The target is a methionyl/leucyl tRNA synthetase domain-containing protein from Bacteroidota.

Target sequence: MEKYISLSVKCPFCGRSLMDHEELIHGKPSIKLNIQTKNNRGTIYLCSIYECYDYKTEESLTENEIVEFSCPHCNKVLNTKDMCQTCNAPMVSLLLKTGGKVSLCSRTGCANHYVAFEDLSTELRKFYETFGS

Starting nanobody, numbered sequentially along its chain: QVQLQESGGGLVQAGGSLRLSCTTSGLTISNADLSWFRQAPGEEREFVGAIYSYGGRTDYADSVKGRFTISRDNAKNTFYLQMNSLKTEDTAVYYCAAEPVFYTGGSRDFYYWGQGTQVTVSS

Predicted starting complex, target first:
């Protein structure tokens, strides 16, 4: 029943929390990021639950479009030079507050993402693998 | 167009039970987060509980935990609030609400509300 974890993330540049406790998705704080597309600029709220790809935005996003993500606090672009192995779009990188990183694909409609733990304890990794499988 | 309609409200003695229903149209409730709120006269509307589309998880306000249960019937596009061990403090207008989850824009304006149903708990 409680088989999933809500991730807490921060900006890799300024270190500030990206969690938004007022805009909830499935009752959990969302991950708030700024977005820029060819035609639109706005805010996106991502589901923080592991393996949940739901999101909220007021912007009309075109399918298959590469979106530029930036930190709402420091305005640094979060898209990296690492390319998605599924669709070859730039990956977006965020830091876990507990150590490690979350990477997600910047192309709309692609669900490719991964979590990489930094200094992972055996207990945390086992917990994540158990509820993430 | 989305519509939510509560039913099942009424007068009940303290210690009694009541089941509220929220019938929806224009919405597939399996893709929505579903919730109940209540508002007593002169008070702000307060959260009662929710059932989420992701994982079927539920949340409840501390004041109702163990007494109230939210459930849903996706085939009937209806969700429920089972209220047991009712107290006079539970007297309020109860509202159902639904928030569809989207993968693309426009979702922020789609928090849909019912019209409300009165629940009165007498001592």
């Amino acid at each position: 029943m409680e088989k999933y974890i809500s991730l807490s993330v921060k900006c890799p540049f300024c270190g500030r929390s990206l969690m938004d406790h007022e805009e909830l998705i499935h009752g959990k704080p969302s991950i708030k990021l700024n977005i820029q597309t060819k035609n639109n600029r706005g805010t996106i709220y991502l589901c923080s639950i592991y393996e949940c790809y739901d999101y909220k935005t007021e912007e009309s996003l075109t399918e298959n479009e590469i979106v530029e993500f930036s930190c709402p606090h420091c305005n640094k672009v979060l898209n990296t030079k690492d390319m998605c192995q599924t669709c070859n779009a730039p990956m977006v990188s965020l830091l876990l507050k507990t150590g490690g990183k979350v990477s997600l694909c910047s192309r709309t409609g692609c669900a490719n993402h991964y979590v990489a733990f930094e200094d992972l304890s055996t207990e945390l990794r086992k917990f994540y693998e158990t509820f993430g499988s | 167009q989305v519509q939510l309609q509560e039913s099942g409200g009424g007068l009940v003695q303290a210690g009694g039970s009541l089941r509220l229903s929220c019938t929806t149209s224009g919405l597939t409730i399996s893709n929505a987060d579903l919730s109940w709120f209540r508002q007593a006269p002169g008070e702000e509307r307060e959260f009662v509980g929710a059932i989420y589309s992701y994982g079927g998880r539920t949340d409840y306000a501390d004041s109702v935990k163990g007494r109230f249960t939210i459930s849903r019937d996706n085939a009937k596009n209806t969700f429920y609030l089972q209220m047991n061990s009712l107290k006079t403090e539970d007297t309020a207008v109860y509202y159902c609400a639904a928030e569809p989850v989207f993968y693309t824009g426009g979702s922020r304006d789609f928090y849909y509300w019912g019209q409300g149903t009165q629940v009165t708990v007498s001592s």

All structures and outcomes below are computed predictions, and none has been checked by experiment.

## Step 1: D33Y + G106A

The binder's D33, in CDR1, rests against target H26 and hydrogen-bonds to its side chain and backbone. G106, in CDR3, only grazes target E58. What follows when both grow larger?

Result: The pair is predicted to impair binding, so the starting design remains the parent, the design that the next step builds on. The variant has no reliable pose. Tyrosine may be too bulky to reproduce aspartate's hydrogen bonds, though G106A could contribute.

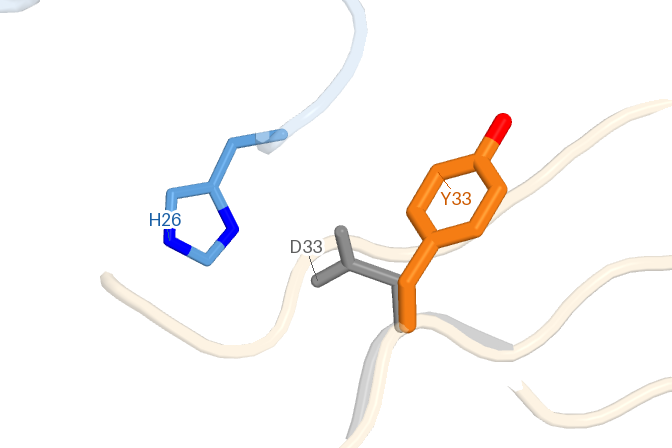
D33Y is overlaid on the parent's pose beside target H26, with the old side chain gray, the new one orange and the target blue. Here and below, any dashes link polar atoms that lie close in one sampled model; the discussion ignores those that don't recur across predictions.

## Step 2: D33N + R57L

Like D33, the binder's R57 in CDR2 hydrogen-bonds to the backbone of target H26. It also lies against target Y4, near the like-charged K28. How does making both binder residues neutral turn out?

Result: It is predicted to impair binding, and the parent stays. No dependable pose emerges. Leucine cannot make arginine's side-chain hydrogen bond, and asparagine trades an acceptor for a donor, so either might loosen the hold on H26.

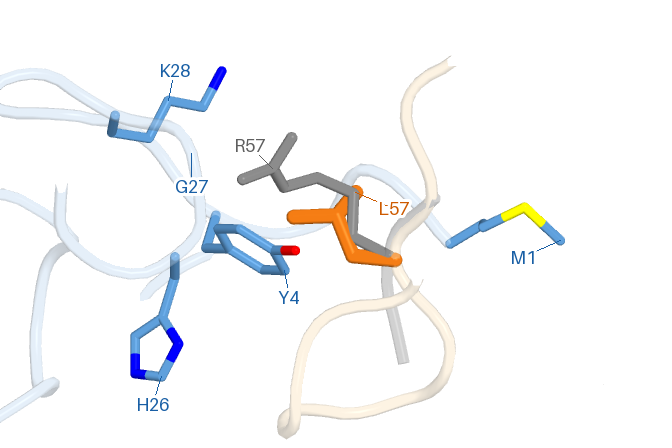
R57L is overlaid on the parent's pose with target M1, Y4, H26, G27 and K28.

## Step 3: Y54F + V101T

In CDR2, Y54 touches target Y4, H26, I49 and C52 and hydrogen-bonds to the Y50 backbone. In CDR3, V101 meets target H26 and D54. What if the first loses a hydroxyl and the second gains one?

Result: These substitutions are predicted to impair binding and are dropped. The variant cannot be placed with confidence, so no contacts show which is responsible.

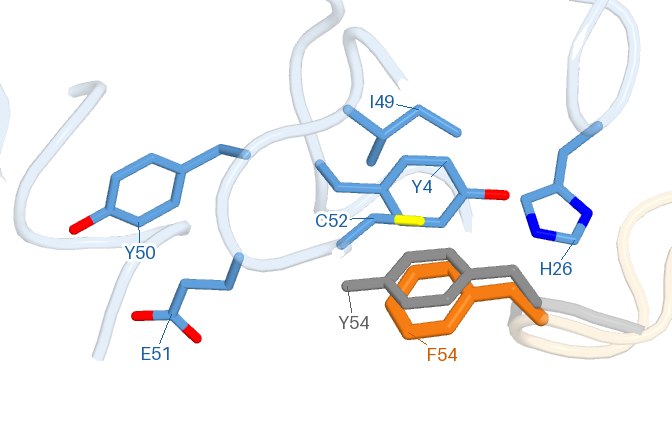
Y54F is overlaid on the parent's pose with target Y4, H26 and I49 through C52.

## Step 4: Y103T + S107D

In CDR3, Y103 lies along target Y53, D54 and Y55, with its backbone hydrogen-bonded to Y55. The binder's S107 has no lasting contact. How do threonine and aspartate fare here?

Result: The parent is retained, as the pair is predicted to impair binding. The pose is uncertain. Possible causes are threonine's short reach and the extra negative charge brought toward an acidic stretch of the target.

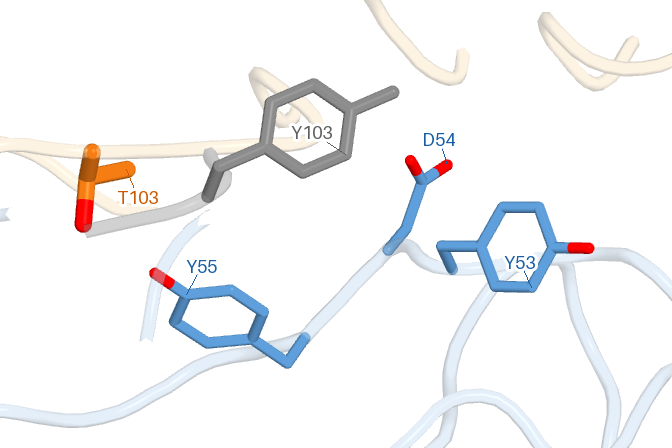
Y103T is overlaid on the parent's pose with target Y53, D54 and Y55.

## Step 5: V101Y + D109Y

The binder's V101 touches target H26 and D54, while D109, also in CDR3, sits near the like charge of target E58. What do two tyrosines do?

Result: They are predicted to improve binding, and this variant becomes the parent. Y101 contacts target I25, H26, D54 and K56, and Y109 lies against target K56, T57 and E58. The pose shifts: binder S107 now meets target Y55, while binder R108 loses its packing and salt bridge with E58. Broader packing and relief of charge repulsion probably outweigh that loss, although neither substitution can be credited alone.

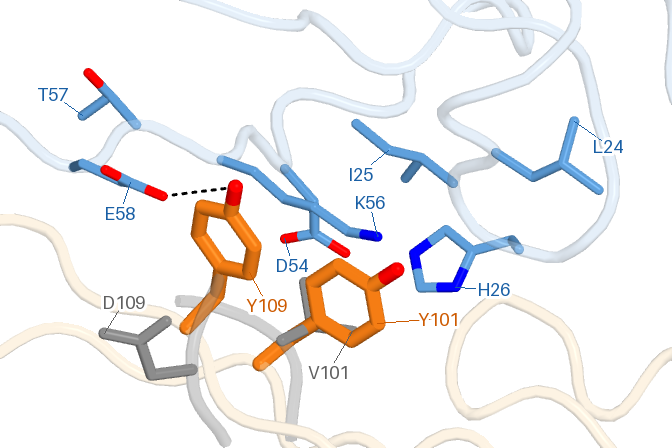
V101Y and D109Y are shown with target L24, I25, H26, D54, K56, T57 and E58.

## Step 6: Y101F + G105N

The binder's Y101 now spans target I25, H26, D54 and K56, and G105 in CDR3 just brushes target L61. What comes of removing the hydroxyl from one and adding an amide to the other?

Result: Predicted binding is essentially unchanged, and the parent stays. F101 keeps the same four partners, which suggests that the ring does most of the work here. N105 only skims target Y55.

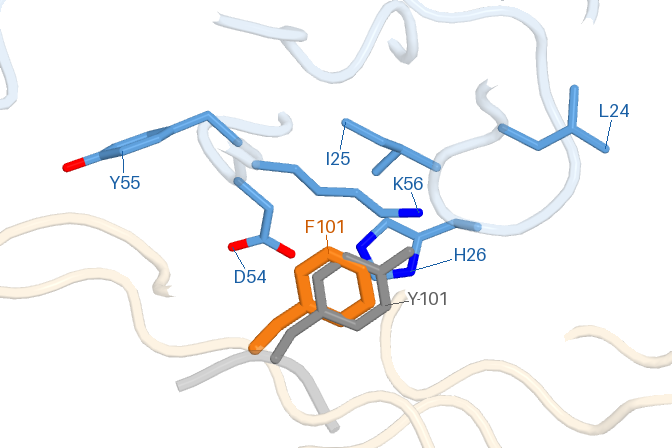
Y101F is shown with target L24, I25, H26, D54, Y55 and K56.

## Step 7: Y54R + Y101M

The parent's Y54 contacts target Y4, H26, I49, E51 and C52 and hydrogen-bonds to the Y50 and E51 backbones. Its Y101 covers target I25, H26, D54 and K56. What happens when flexible chains replace both rings?

Result: This is predicted to impair binding severely and is not kept. No trustworthy pose is found. Flat rings may fit around target H26 in a way that arginine and methionine cannot, though the two effects are not separated.

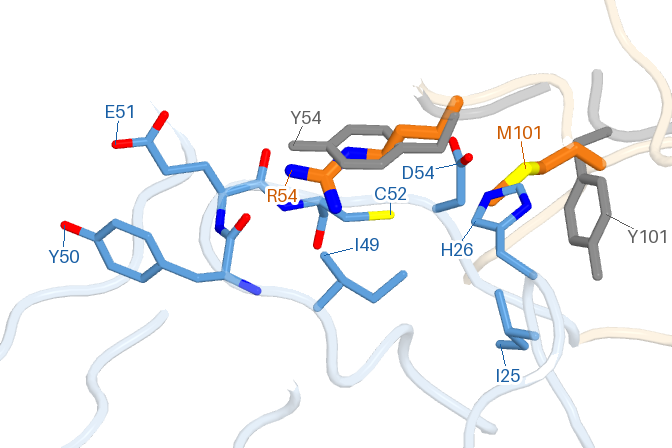
Y54R and Y101M are overlaid on the parent's pose with target I25, H26, I49 through C52 and D54.

## Step 8: Y52K + S53E

In CDR2, Y52 rests on target H26 and G27, and S53 makes only slight contact with H26. How does a pair of charged residues perform?

Result: The parent stands, because the pair is predicted to impair binding greatly. The pose is unresolved. Losing the ring could cost packing, and charged groups would pay a penalty for shedding water beside H26.

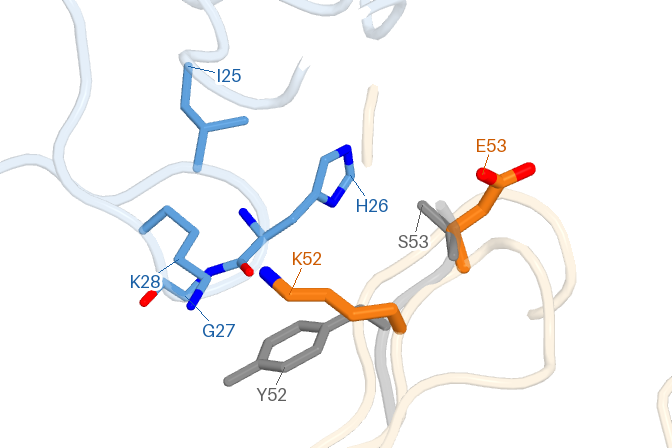
Y52K and S53E are overlaid on the parent's pose with target I25, H26, G27 and K28.

## Step 9: D33E + Y109R

The binder's D33 hydrogen-bonds to target H26, and its Y109 lies across target K56, T57 and E58. What is the effect of a longer acid at one site and a positive charge at the other?

Result: Together they are predicted to impair binding sharply, and both are discarded. With no reliable pose, the reasons are tentative: glutamate may overshoot the hydrogen-bond geometry, and arginine may be repelled by target K56.

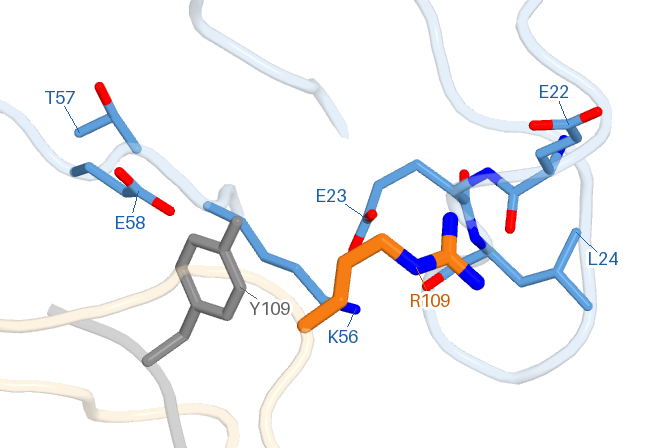
Y109R is overlaid on the parent's pose with target E22, E23, L24, K56, T57 and E58.

## Step 10: G55F + S107T

The backbone of G55, in CDR2, hydrogen-bonds to target Y4. The binder's S107 touches and hydrogen-bonds to target Y55. What does added bulk do at these sites?

Result: This combination is predicted to impair binding strongly, leaving the parent in place. The variant has no settled pose. A rigid ring may fit poorly at binder position 55, or threonine's extra methyl may crowd target Y55.

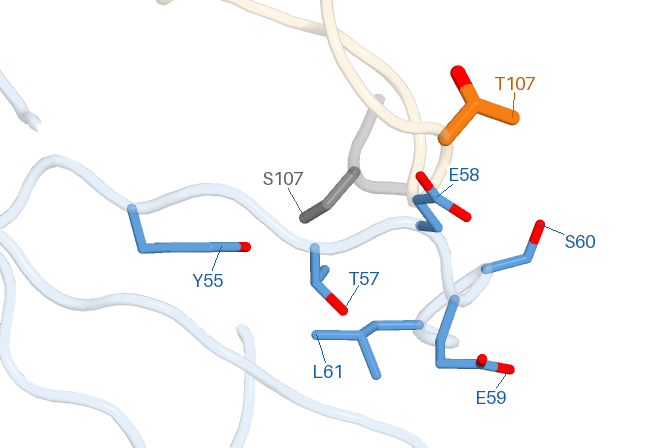
S107T is overlaid on the parent's pose with target Y55 and T57 through L61.

## Step 11: Y54F + Y103R

The binder's Y54 sits among target Y4, H26, I49, E51 and C52, bonding to the Y50 and E51 backbones. Its Y103 has no lasting contact in this parent. How do phenylalanine and arginine compare?

Result: The pair is predicted to improve binding and is carried forward. F54 keeps the packing with target H26, I49, E51 and C52, and R103 forms a salt bridge with target D54. Binder S107 and Y109 lose their packing against target Y55 and E58, respectively. The salt bridge plausibly helps, but it is not isolated. Y54F also appeared in step 3, so that setback may reflect V101T or the earlier pose.

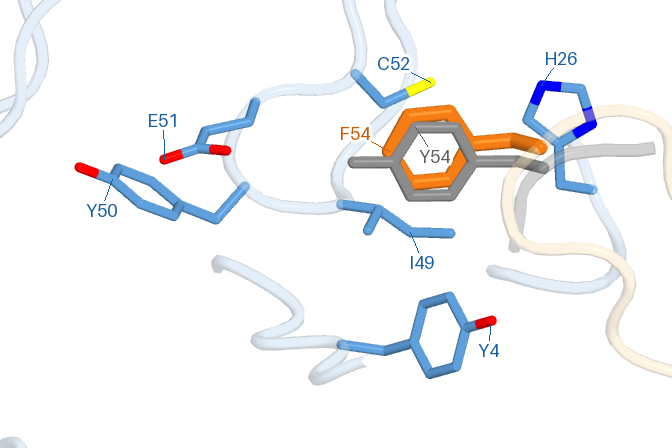
Y54F is shown with target Y4, H26 and I49 through C52.

## Step 12: T104N + G105Y

In CDR3, T104 leans on target G109, while G105 lightly touches target Y55, L61, E63 and G109. What do an amide and a ring bring?

Result: They are predicted to impair binding, so neither is adopted. The N104 backbone hydrogen-bonds to target Y55, and Y105 meets target T108. Binder E99 no longer sits near the like-charged target E23, but binder Y109 loses a backbone hydrogen bond with target T57. These mixed changes do not clearly explain the outcome.

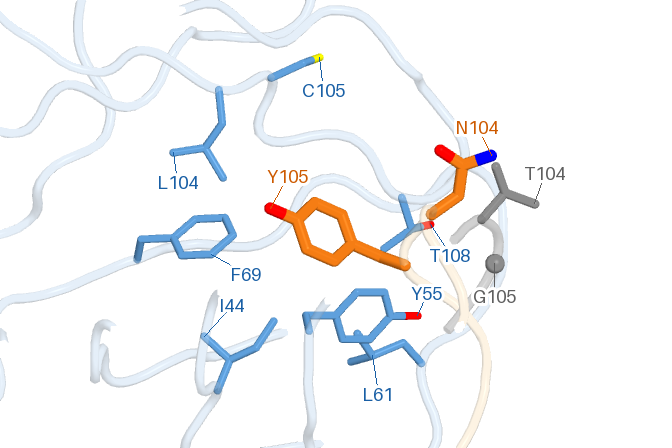
T104N and G105Y are shown with target I44, Y55, L61, F69, L104, C105 and T108.

## Step 13: Y52V + G55S

The binder's Y52 covers target H26 and G27, and its G55 now just grazes target E2. What if the first shrinks and the second grows slightly?

Result: The substitutions are predicted to impair binding heavily, and the parent is kept. No pose can be trusted. As in step 8, removal of the Y52 ring is a likely cause, though each time a second substitution accompanies it.

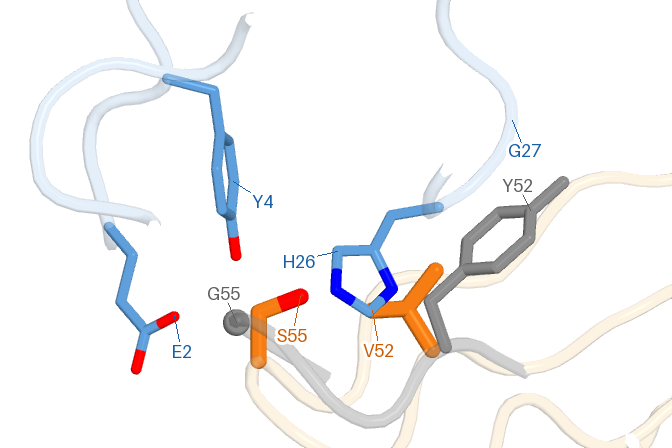
Y52V and G55S are overlaid on the parent's pose with target E2, Y4, H26 and G27.

## Step 14: G55L + P100R

The binder's G55 hardly reaches target E2, and P100 in CDR3 has no consistent target contact. How do leucine and arginine change things?

Result: This variant is predicted to improve binding greatly and takes over as the parent. L55 settles against target E2 and Y4, while R100 finds no steady partner. Binder Y101 gains a hydrogen bond to the target H26 backbone, and binder F102 now meets target T57.

As in step 12, binder E99 is no longer near target E23 and binder Y109 loses its backbone bond to T57, so those changes alone cannot explain either outcome. Leucine may fill space that the earlier phenylalanine and serine did not suit, and removing proline may let CDR3 adjust. Their shares are unknown.

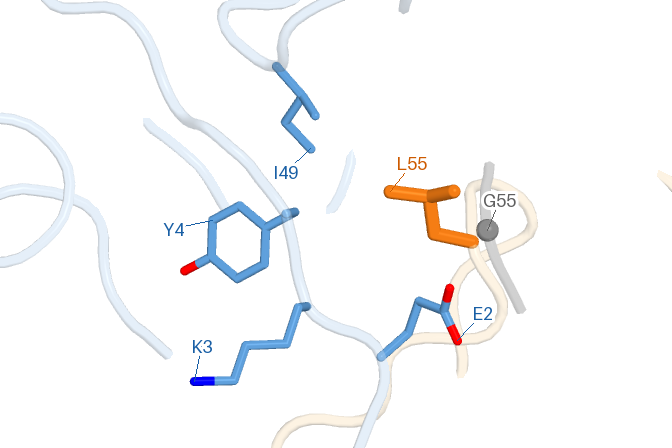
G55L is shown with target E2, K3, Y4 and I49.

## Step 15: F54Y + R103Y

The binder's F54 contacts target H26, I49, E51 and C52, and its R103 pairs with target D54. What happens when both return to tyrosine?

Result: The reversal is predicted to impair binding, and the parent stays. Y54 regains a hydrogen bond to the target Y50 backbone but stops packing against E51. Y103 only brushes target Y53, D54 and Y55. Losing the salt bridge is a plausible cause, consistent with step 11, although the two positions again change together.

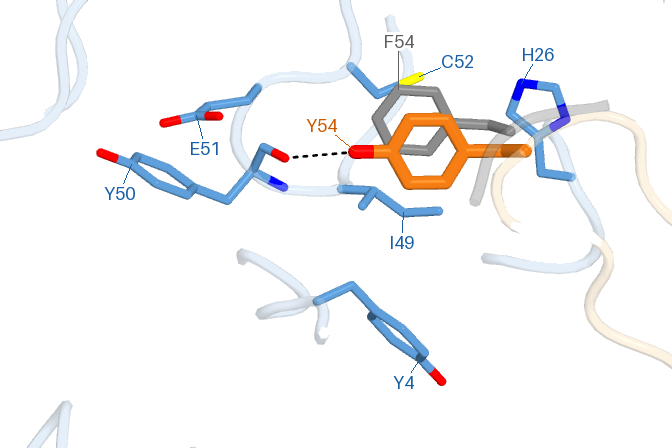
F54Y is shown with target Y4, H26 and I49 through C52.

## What the target wants from a binder

The best design comes from step 14 and carries Y54F + G55L + P100R + V101Y + Y103R + D109Y. This set is predicted to improve binding greatly over the start, with a confidently modelled interface.

Final sequence: QVQLQESGGGLVQAGGSLRLSCTTSGLTISNADLSWFRQAPGEEREFVGAIYSFLGRTDYADSVKGRFTISRDNAKNTFYLQMNSLKTEDTAVYYCAAERYFRTGGSRYFYYWGQGTQVTVSS

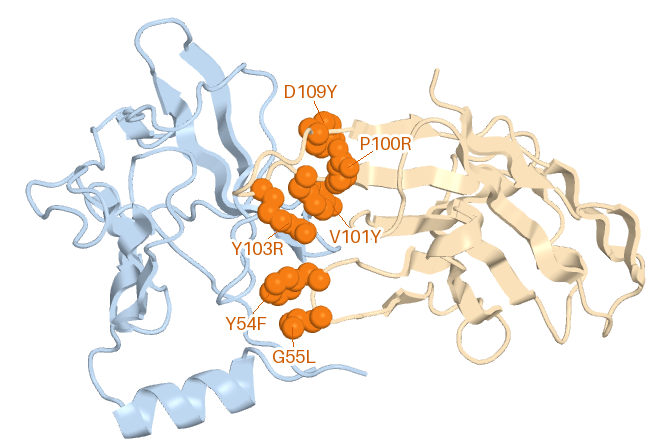
The final complex shows the target in pale blue and the binder in pale orange, with side chains that differ from the start as orange spheres.

The predictions favor surrounding target H26 with hydrogen bonds from binder D33 and R57 and aromatic rings at binder positions 52, 54 and 101. Beside this cluster, they favor leucine at binder position 55, against target E2 and Y4, in company with R100.

Along target D54 to T57, they favor complementary charges and rings. Binder R103 pairs with target D54, and binder E99 with target K56, which also supports binder Y109. Binder F102 lies against target Y55 and T57 and shares a backbone hydrogen bond with Y55, while binder T104 rests on target G109.

The predictions argue against replacing binder D33 even with similar residues, exchanging the rings at 52, 54, 101 or 109 for nonaromatic side chains, and combining T104N with G105Y. Because every step changes two residues, each preference at a single position remains an inference.